# Fitting a nanobody to a greasy, basic surface

How does one binder accommodate both exposed hydrocarbon and positive charge? Our target, a DNA-binding protein from Actinomycetes, presents methionine and leucine close to lysine and arginine. The greasy groups favour burial, while burying the charges is costly unless they find polar partners.

Target sequence: MTTTVIARKWHTTAEVAQMLGYGLSKTKMLVLTGEIRSIKDGRNRRILPRWVDEYVERLAREAEEQWSA

Starting nanobody: QVQLVESGGGMVQPGGSLRLSCAASGFTISSYDMSWVRRAPGKGPEWVSTIIGRLGSIDYADSVKGRFTISRDNAKNTLYLQMNSLKPEDTALYYCAKVWLPIDDYDGYWGQGTQVTVSS

Every structure and outcome here is a prediction, with no experimental measurement behind it. Numbering runs sequentially along each chain, following no antibody scheme. Each round mutates the nanobody's running best and is judged against it.

## Facing the target's helix

Problem: In CDR3, Ala97 grazes target Met29, and Trp100 has no steady partner. Is Ala97 to Met with Trp100 to Asn affinity-enhancing, affinity-reducing or neutral?

Solution: Strongly affinity-enhancing, by prediction, and both mutations carry forward. Met97 rests against target Met29 and Leu32, Asn100 brushes target Lys28, and the binder's Pro102 backbone hydrogen-bonds to that lysine. Fuller hydrophobic packing may help, but neither mutation can be credited alone.

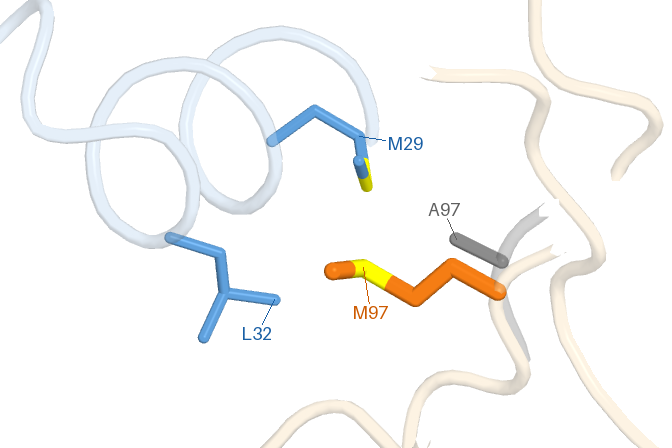
Ala97 to Met, with the old side chain gray, the new one orange, and target Met29 and Leu32 blue. Each close-up shows one of several predicted models, with close polar atoms joined by dashes; the text counts only contacts that most of the models share.

Problem: Ile52 in CDR2 touches target Ser25, and Pro102's backbone bonds to target Lys28. How would you characterise Ile52 to Asp with Pro102 to Gly?

Solution: Favourable: modelled binding improves, making this the running best. Asp52 hydrogen-bonds to Ser25, Gly102 keeps the backbone bond, and binder Asp33 gains a salt bridge to Lys28. A polar partner plausibly suits the serine's hydroxyl, though glycine's flexibility may also contribute.

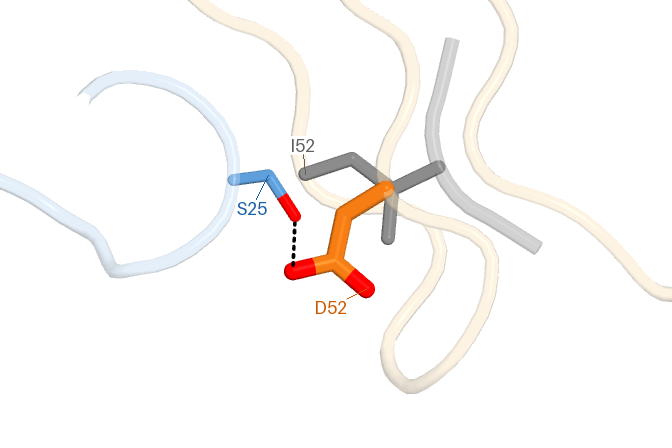
Ile52 to Asp beside target Ser25.

## CDR3 between helix and strand

Problem: Tyr106 hydrogen-bonds to target Thr13 and lies against it and target Lys28, Leu32 and Arg45. Which way does binding move with Tyr106 to Asp?

Solution: Sharply downward, in the prediction. Asp106 pairs with target Arg43 through charge and backbone, which apparently cannot replace the ring's broad packing.

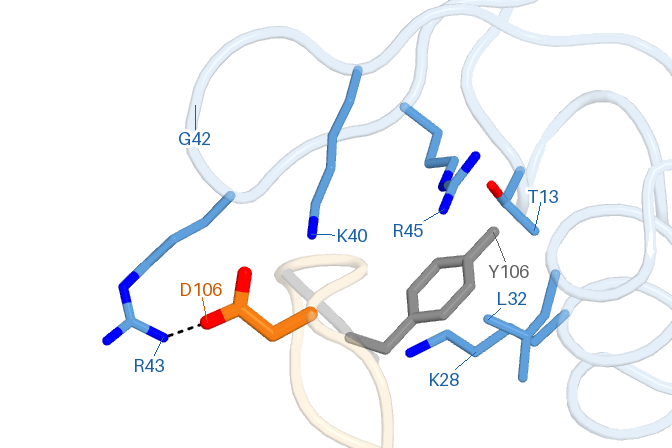
Tyr106 to Asp among target Thr13, Lys28, Leu32, Arg43 and Arg45.

Problem: Gly102's backbone holds target Lys28, while Tyr106 spans target Thr13, Lys28, Leu32 and Arg45. Does Gly102 to Gln with Tyr106 to Trp improve binding?

Solution: No, predicted binding is far worse. Gln102 has no lasting contact, and Trp106 keeps only Leu32. The larger ring may fit poorly, or the loop may need glycine.

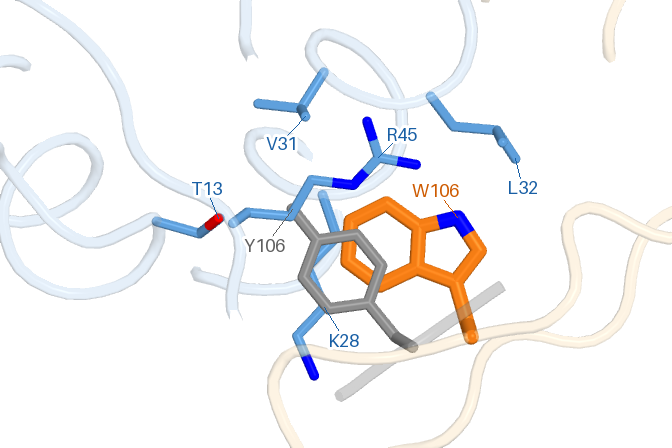
Tyr106 to Trp among target Thr13, Lys28, Val31, Leu32 and Arg45.

## CDR1, CDR2 and the helix face

Problem: Asp59 skims target Lys26, and Val99 leans on target Leu32. Does Asp59 to Glu with Val99 to Leu make a weaker binder?

Solution: Yes, much weaker, as modelled. Glu59 hydrogen-bonds to the target backbone at Gly23 and Lys26, but Leu99 shifts to target Lys28, and the binder loses Asp33's salt bridge and Asp52's hydrogen bond. The new contacts seem to come at the expense of the surrounding fit.

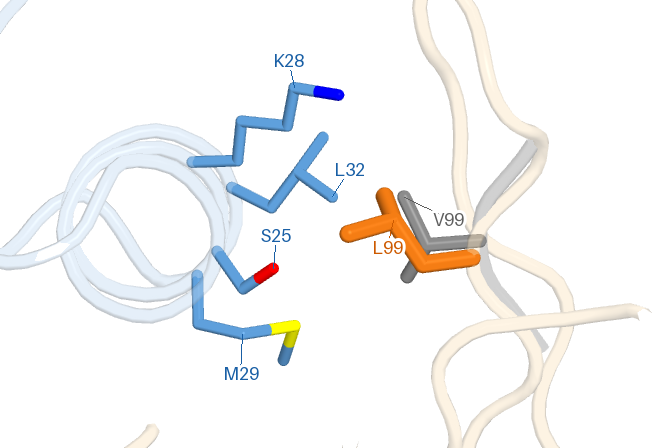
Val99 to Leu near target Ser25, Lys28, Met29 and Leu32.

Problem: Ser35 in CDR1 sits against target Met29. Would you classify Ser35 to Ile as enhancing, reducing or neutral?

Solution: It reduces predicted affinity. Ile35 meets target Ser25 instead, and binder Asp33 loses its bonds to target Ser25 and Lys28. The branched side chain probably crowds this spot.

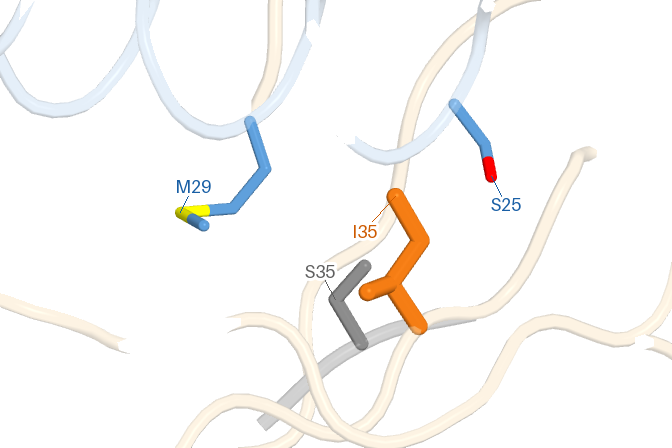
Ser35 to Ile beside target Ser25 and Met29.

## Around the target's basic residues

Problem: Asp33 bonds to target Ser25 and Lys28, and Asp107 forms salt bridges with target Lys40 and Arg45. What is the effect of Asp33 to Asn with Asp107 to Phe?

Solution: Very unfavourable: computed binding suffers greatly, and no reliable pose emerges. Removing two partners for positive charges is a plausible cause, but their shares are unknown.

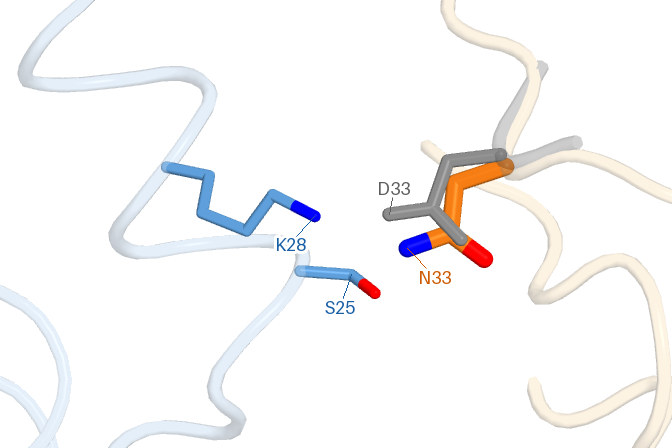
Asp33 to Asn, overlaid on the earlier pose, near target Ser25 and Lys28.

Problem: Asp104 only brushes target Thr12, Thr13, Arg43, Asn44 and Arg45. Where does binding go with Asp104 to Ile?

Solution: Steeply downward, by prediction, leaving the binder's placement uncertain. Such light contacts don't explain the loss. Aspartate may shape the loop or complement the nearby positive charge.

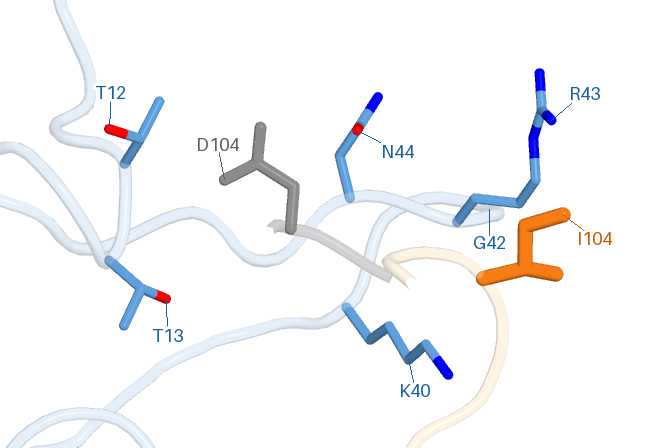
Asp104 to Ile, overlaid on the earlier pose, near target Thr12, Thr13, Arg43 and Asn44.

Problem: Ile103 touches target Leu24, and Tyr106 bonds to target Thr13 amid its packing partners. Does Ile103 to Gly with Tyr106 to Asp help binding?

Solution: No, modelled binding is much worse. Gly103 loses steady contact, and Asp106 forms a salt bridge with target Arg43. Since Asp106 alone already costs heavily, we learn little about position 103.

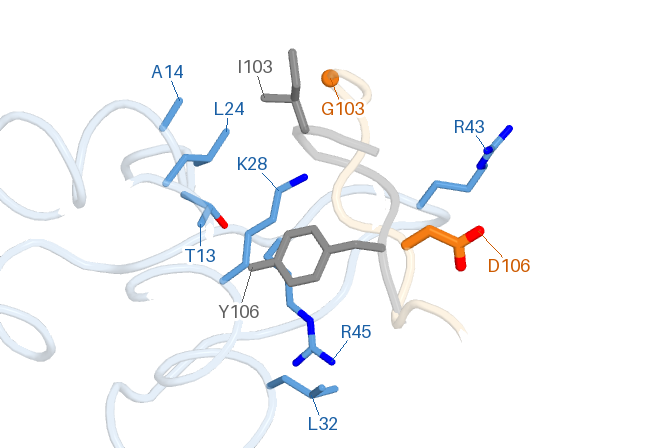
Ile103 to Gly and Tyr106 to Asp near target Thr13, Leu24, Leu32 and Arg43.

## Beside target Met29

Problem: Ser35 rests on target Met29. Does Ser35 to Asn weaken the binder?

Solution: No, predicted binding is about unchanged, and the running best keeps serine. Asn35 preserves the Met29 contact, suggesting that a modest polar side chain fits where isoleucine does not.

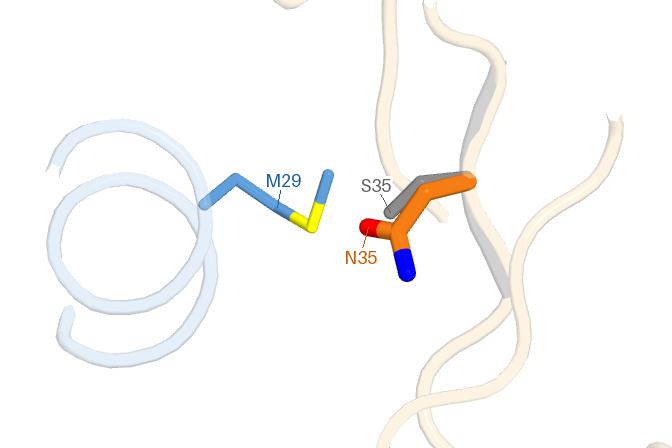
Ser35 to Asn beside target Met29.

Problem: Ser35 contacts target Met29, while Tyr106 reaches target Thr13, Lys28, Leu32 and Arg45. How would you classify Ser35 to Arg with Tyr106 to Met?

Solution: Strongly affinity-reducing, as computed, with no dependable pose. Arginine may be too bulky, and methionine lacks tyrosine's ring and hydroxyl. Either could be responsible.

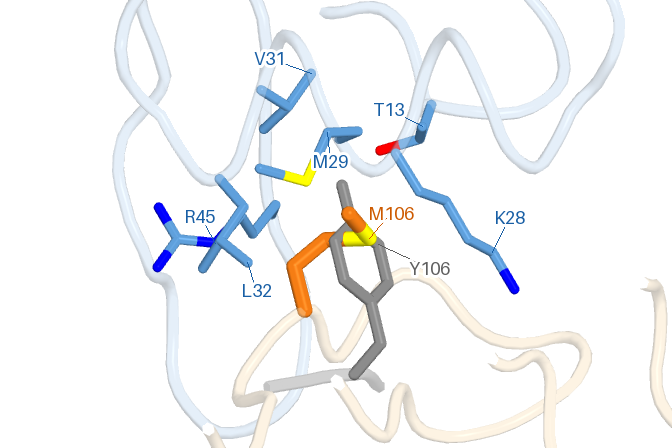
Tyr106 to Met among target Thr13, Lys28, Met29, Leu32 and Arg45.

## CDR3 along the target's strands

Problem: Tyr106 lies against target Lys28 and Arg45, among others, and Asp107 pairs with target Lys40 and Arg45. How would you characterise Tyr106 to Arg with Asp107 to Glu?

Solution: Highly unfavourable for predicted binding, and the complex has no trustworthy geometry. Arginine may be repelled by its basic neighbours, while glutamate keeps the charge but alters its reach.

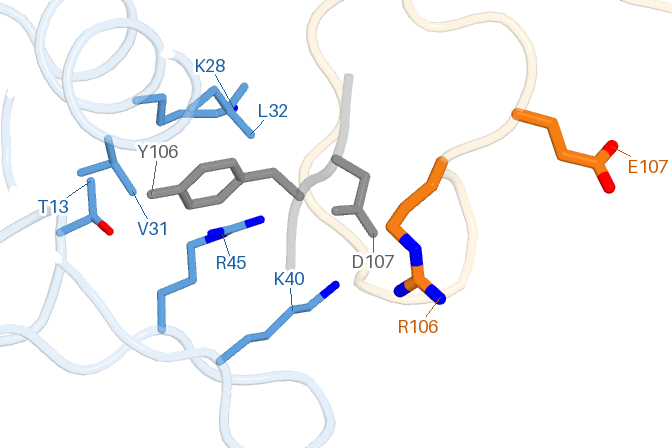
Tyr106 to Arg and Asp107 to Glu, overlaid on the earlier pose, near target Lys28, Lys40 and Arg45.

Problem: Asp107 bridges target Lys40 and Arg45, and Gly108 grazes target Leu32. Which way does Asp107 to Glu with Gly108 to Lys move binding?

Solution: Far downward, in the model, with no settled pose. Lysine brings bulk and positive charge near a basic patch, a likely penalty. Glutamate's own effect remains unresolved.

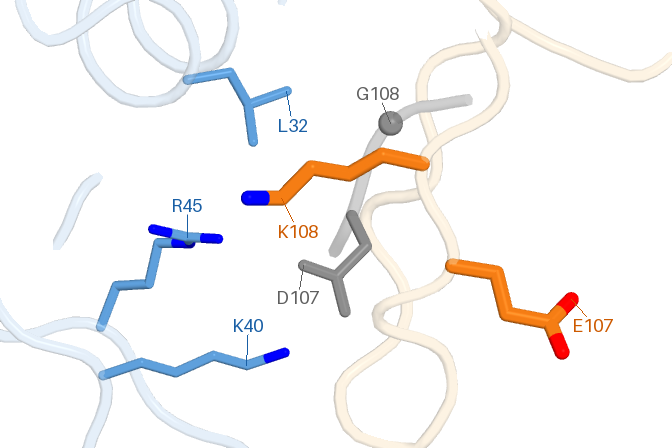
Asp107 to Glu and Gly108 to Lys, overlaid on the earlier pose, near target Leu32, Lys40 and Arg45.

Problem: Asp104 skims target Arg43 and its neighbours, and Tyr106 engages target Thr13, Lys28, Leu32 and Arg45. Does Asp104 to Ser with Tyr106 to Gln improve binding?

Solution: No, it is expected to be far worse, and contacts cannot be assigned reliably. Polarity alone seems unable to replace an acid and an aromatic ring together.

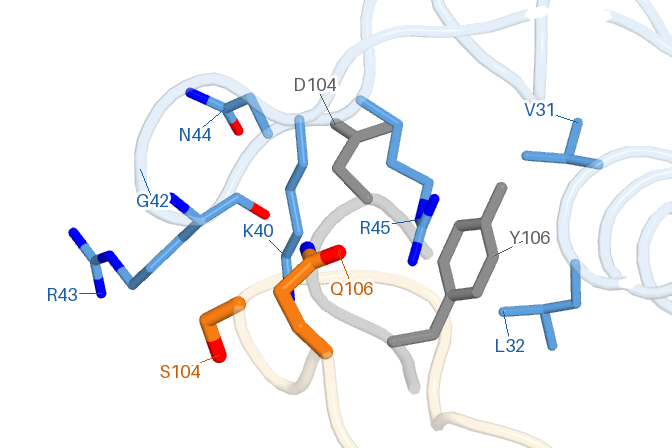
Asp104 to Ser and Tyr106 to Gln, overlaid on the earlier pose, near target Leu32, Arg43 and Arg45.

Problem: Asp105 leans on target Arg43, and Tyr106 on target Thr13, Lys28, Leu32 and Arg45. Does Asp105 to Gly with Tyr106 to Asp give a weaker binder?

Solution: Yes, weaker by prediction. Backbone hydrogen bonds link Gly105 to Arg43 and Asp106 to Lys28, but the ring's packing is gone. The loss is smaller than with Asp106 alone, perhaps because glycine lets the loop adjust.

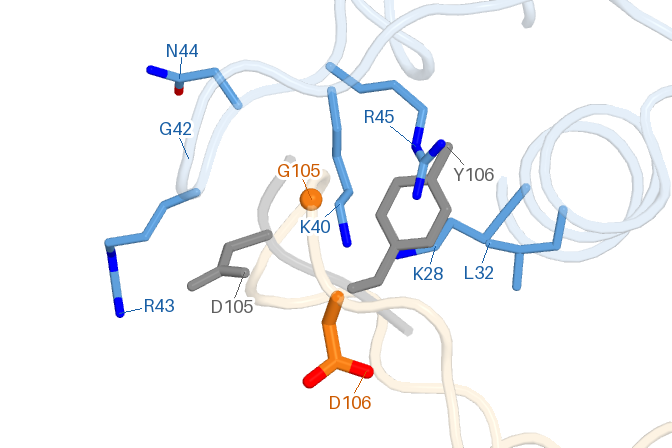
Asp105 to Gly and Tyr106 to Asp near target Lys28, Leu32, Arg43 and Arg45.

## The base of CDR3

Problem: Met97 touches target Met29 and Leu32. Is Met97 to Val enhancing, reducing or neutral?

Solution: It enhances predicted affinity and is kept. Val97 retains only Met29, and binder Asp33 loses its salt bridge to target Lys28, so the contacts don't explain the gain. A compact, less flexible side chain may be easier to seat.

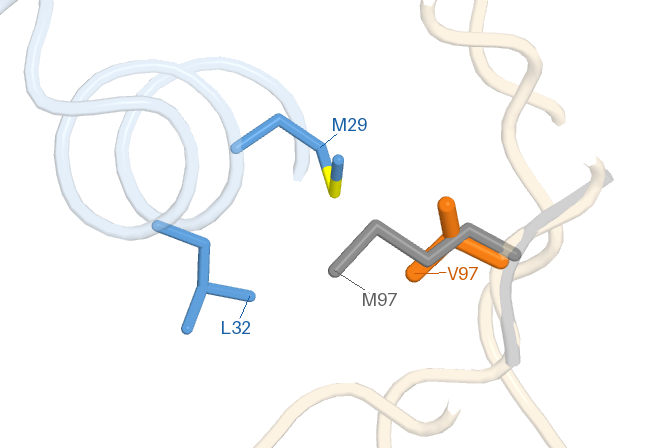
Met97 to Val beside target Met29 and Leu32.

## The whole interface

The overall best carries Ile52 to Asp, Ala97 to Val, Trp100 to Asn and Pro102 to Gly. Its modelled interface is confident, and its predicted binding is far better than the starting nanobody's.

Final sequence: QVQLVESGGGMVQPGGSLRLSCAASGFTISSYDMSWVRRAPGKGPEWVSTIDGRLGSIDYADSVKGRFTISRDNAKNTLYLQMNSLKPEDTALYYCVKVNLGIDDYDGYWGQGTQVTVSS

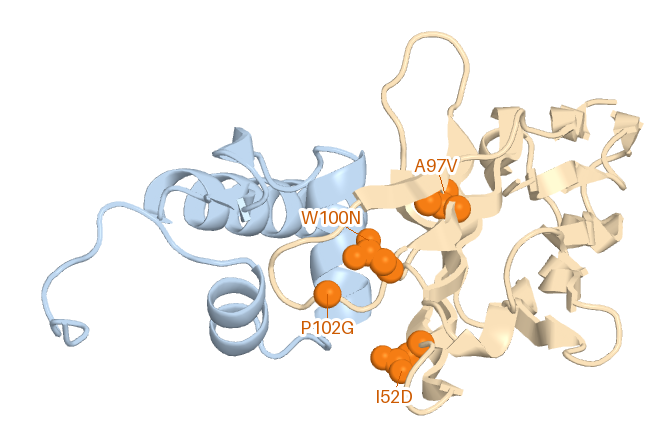
The final complex, with the target pale blue, the binder pale orange, and side chains that differ from the start as orange spheres.

What does this target want? Against its helix, the predictions favour compact hydrophobic groups, with binder Val97 on target Met29 and Val99 on target Leu32. The framework's Val37, Pro45 and Trp47 add packing, though no round tests them. Binder position 35 suits serine or asparagine, and Asp33 and Asp52 supply hydrogen bonds to target Ser25. Binder Asn100 and Gly102, each introduced alongside another mutation, offer their backbones to target Lys28.

Toward the strands, the predictions favour binder Tyr106, with both ring and hydroxyl engaged, flanked by aspartates. Asp104 matters despite its light contact, Asp105 pairs with target Arg43, and Asp107 with target Lys40 and Arg45.

The predictions argue against isoleucine at binder positions 35 and 104 and against replacing Tyr106, even to gain a salt bridge. Less certainly, because the evidence comes from paired mutations, they disfavour enlarging Val99, altering Asp107 or adding positive charge to this acidic stretch of CDR3.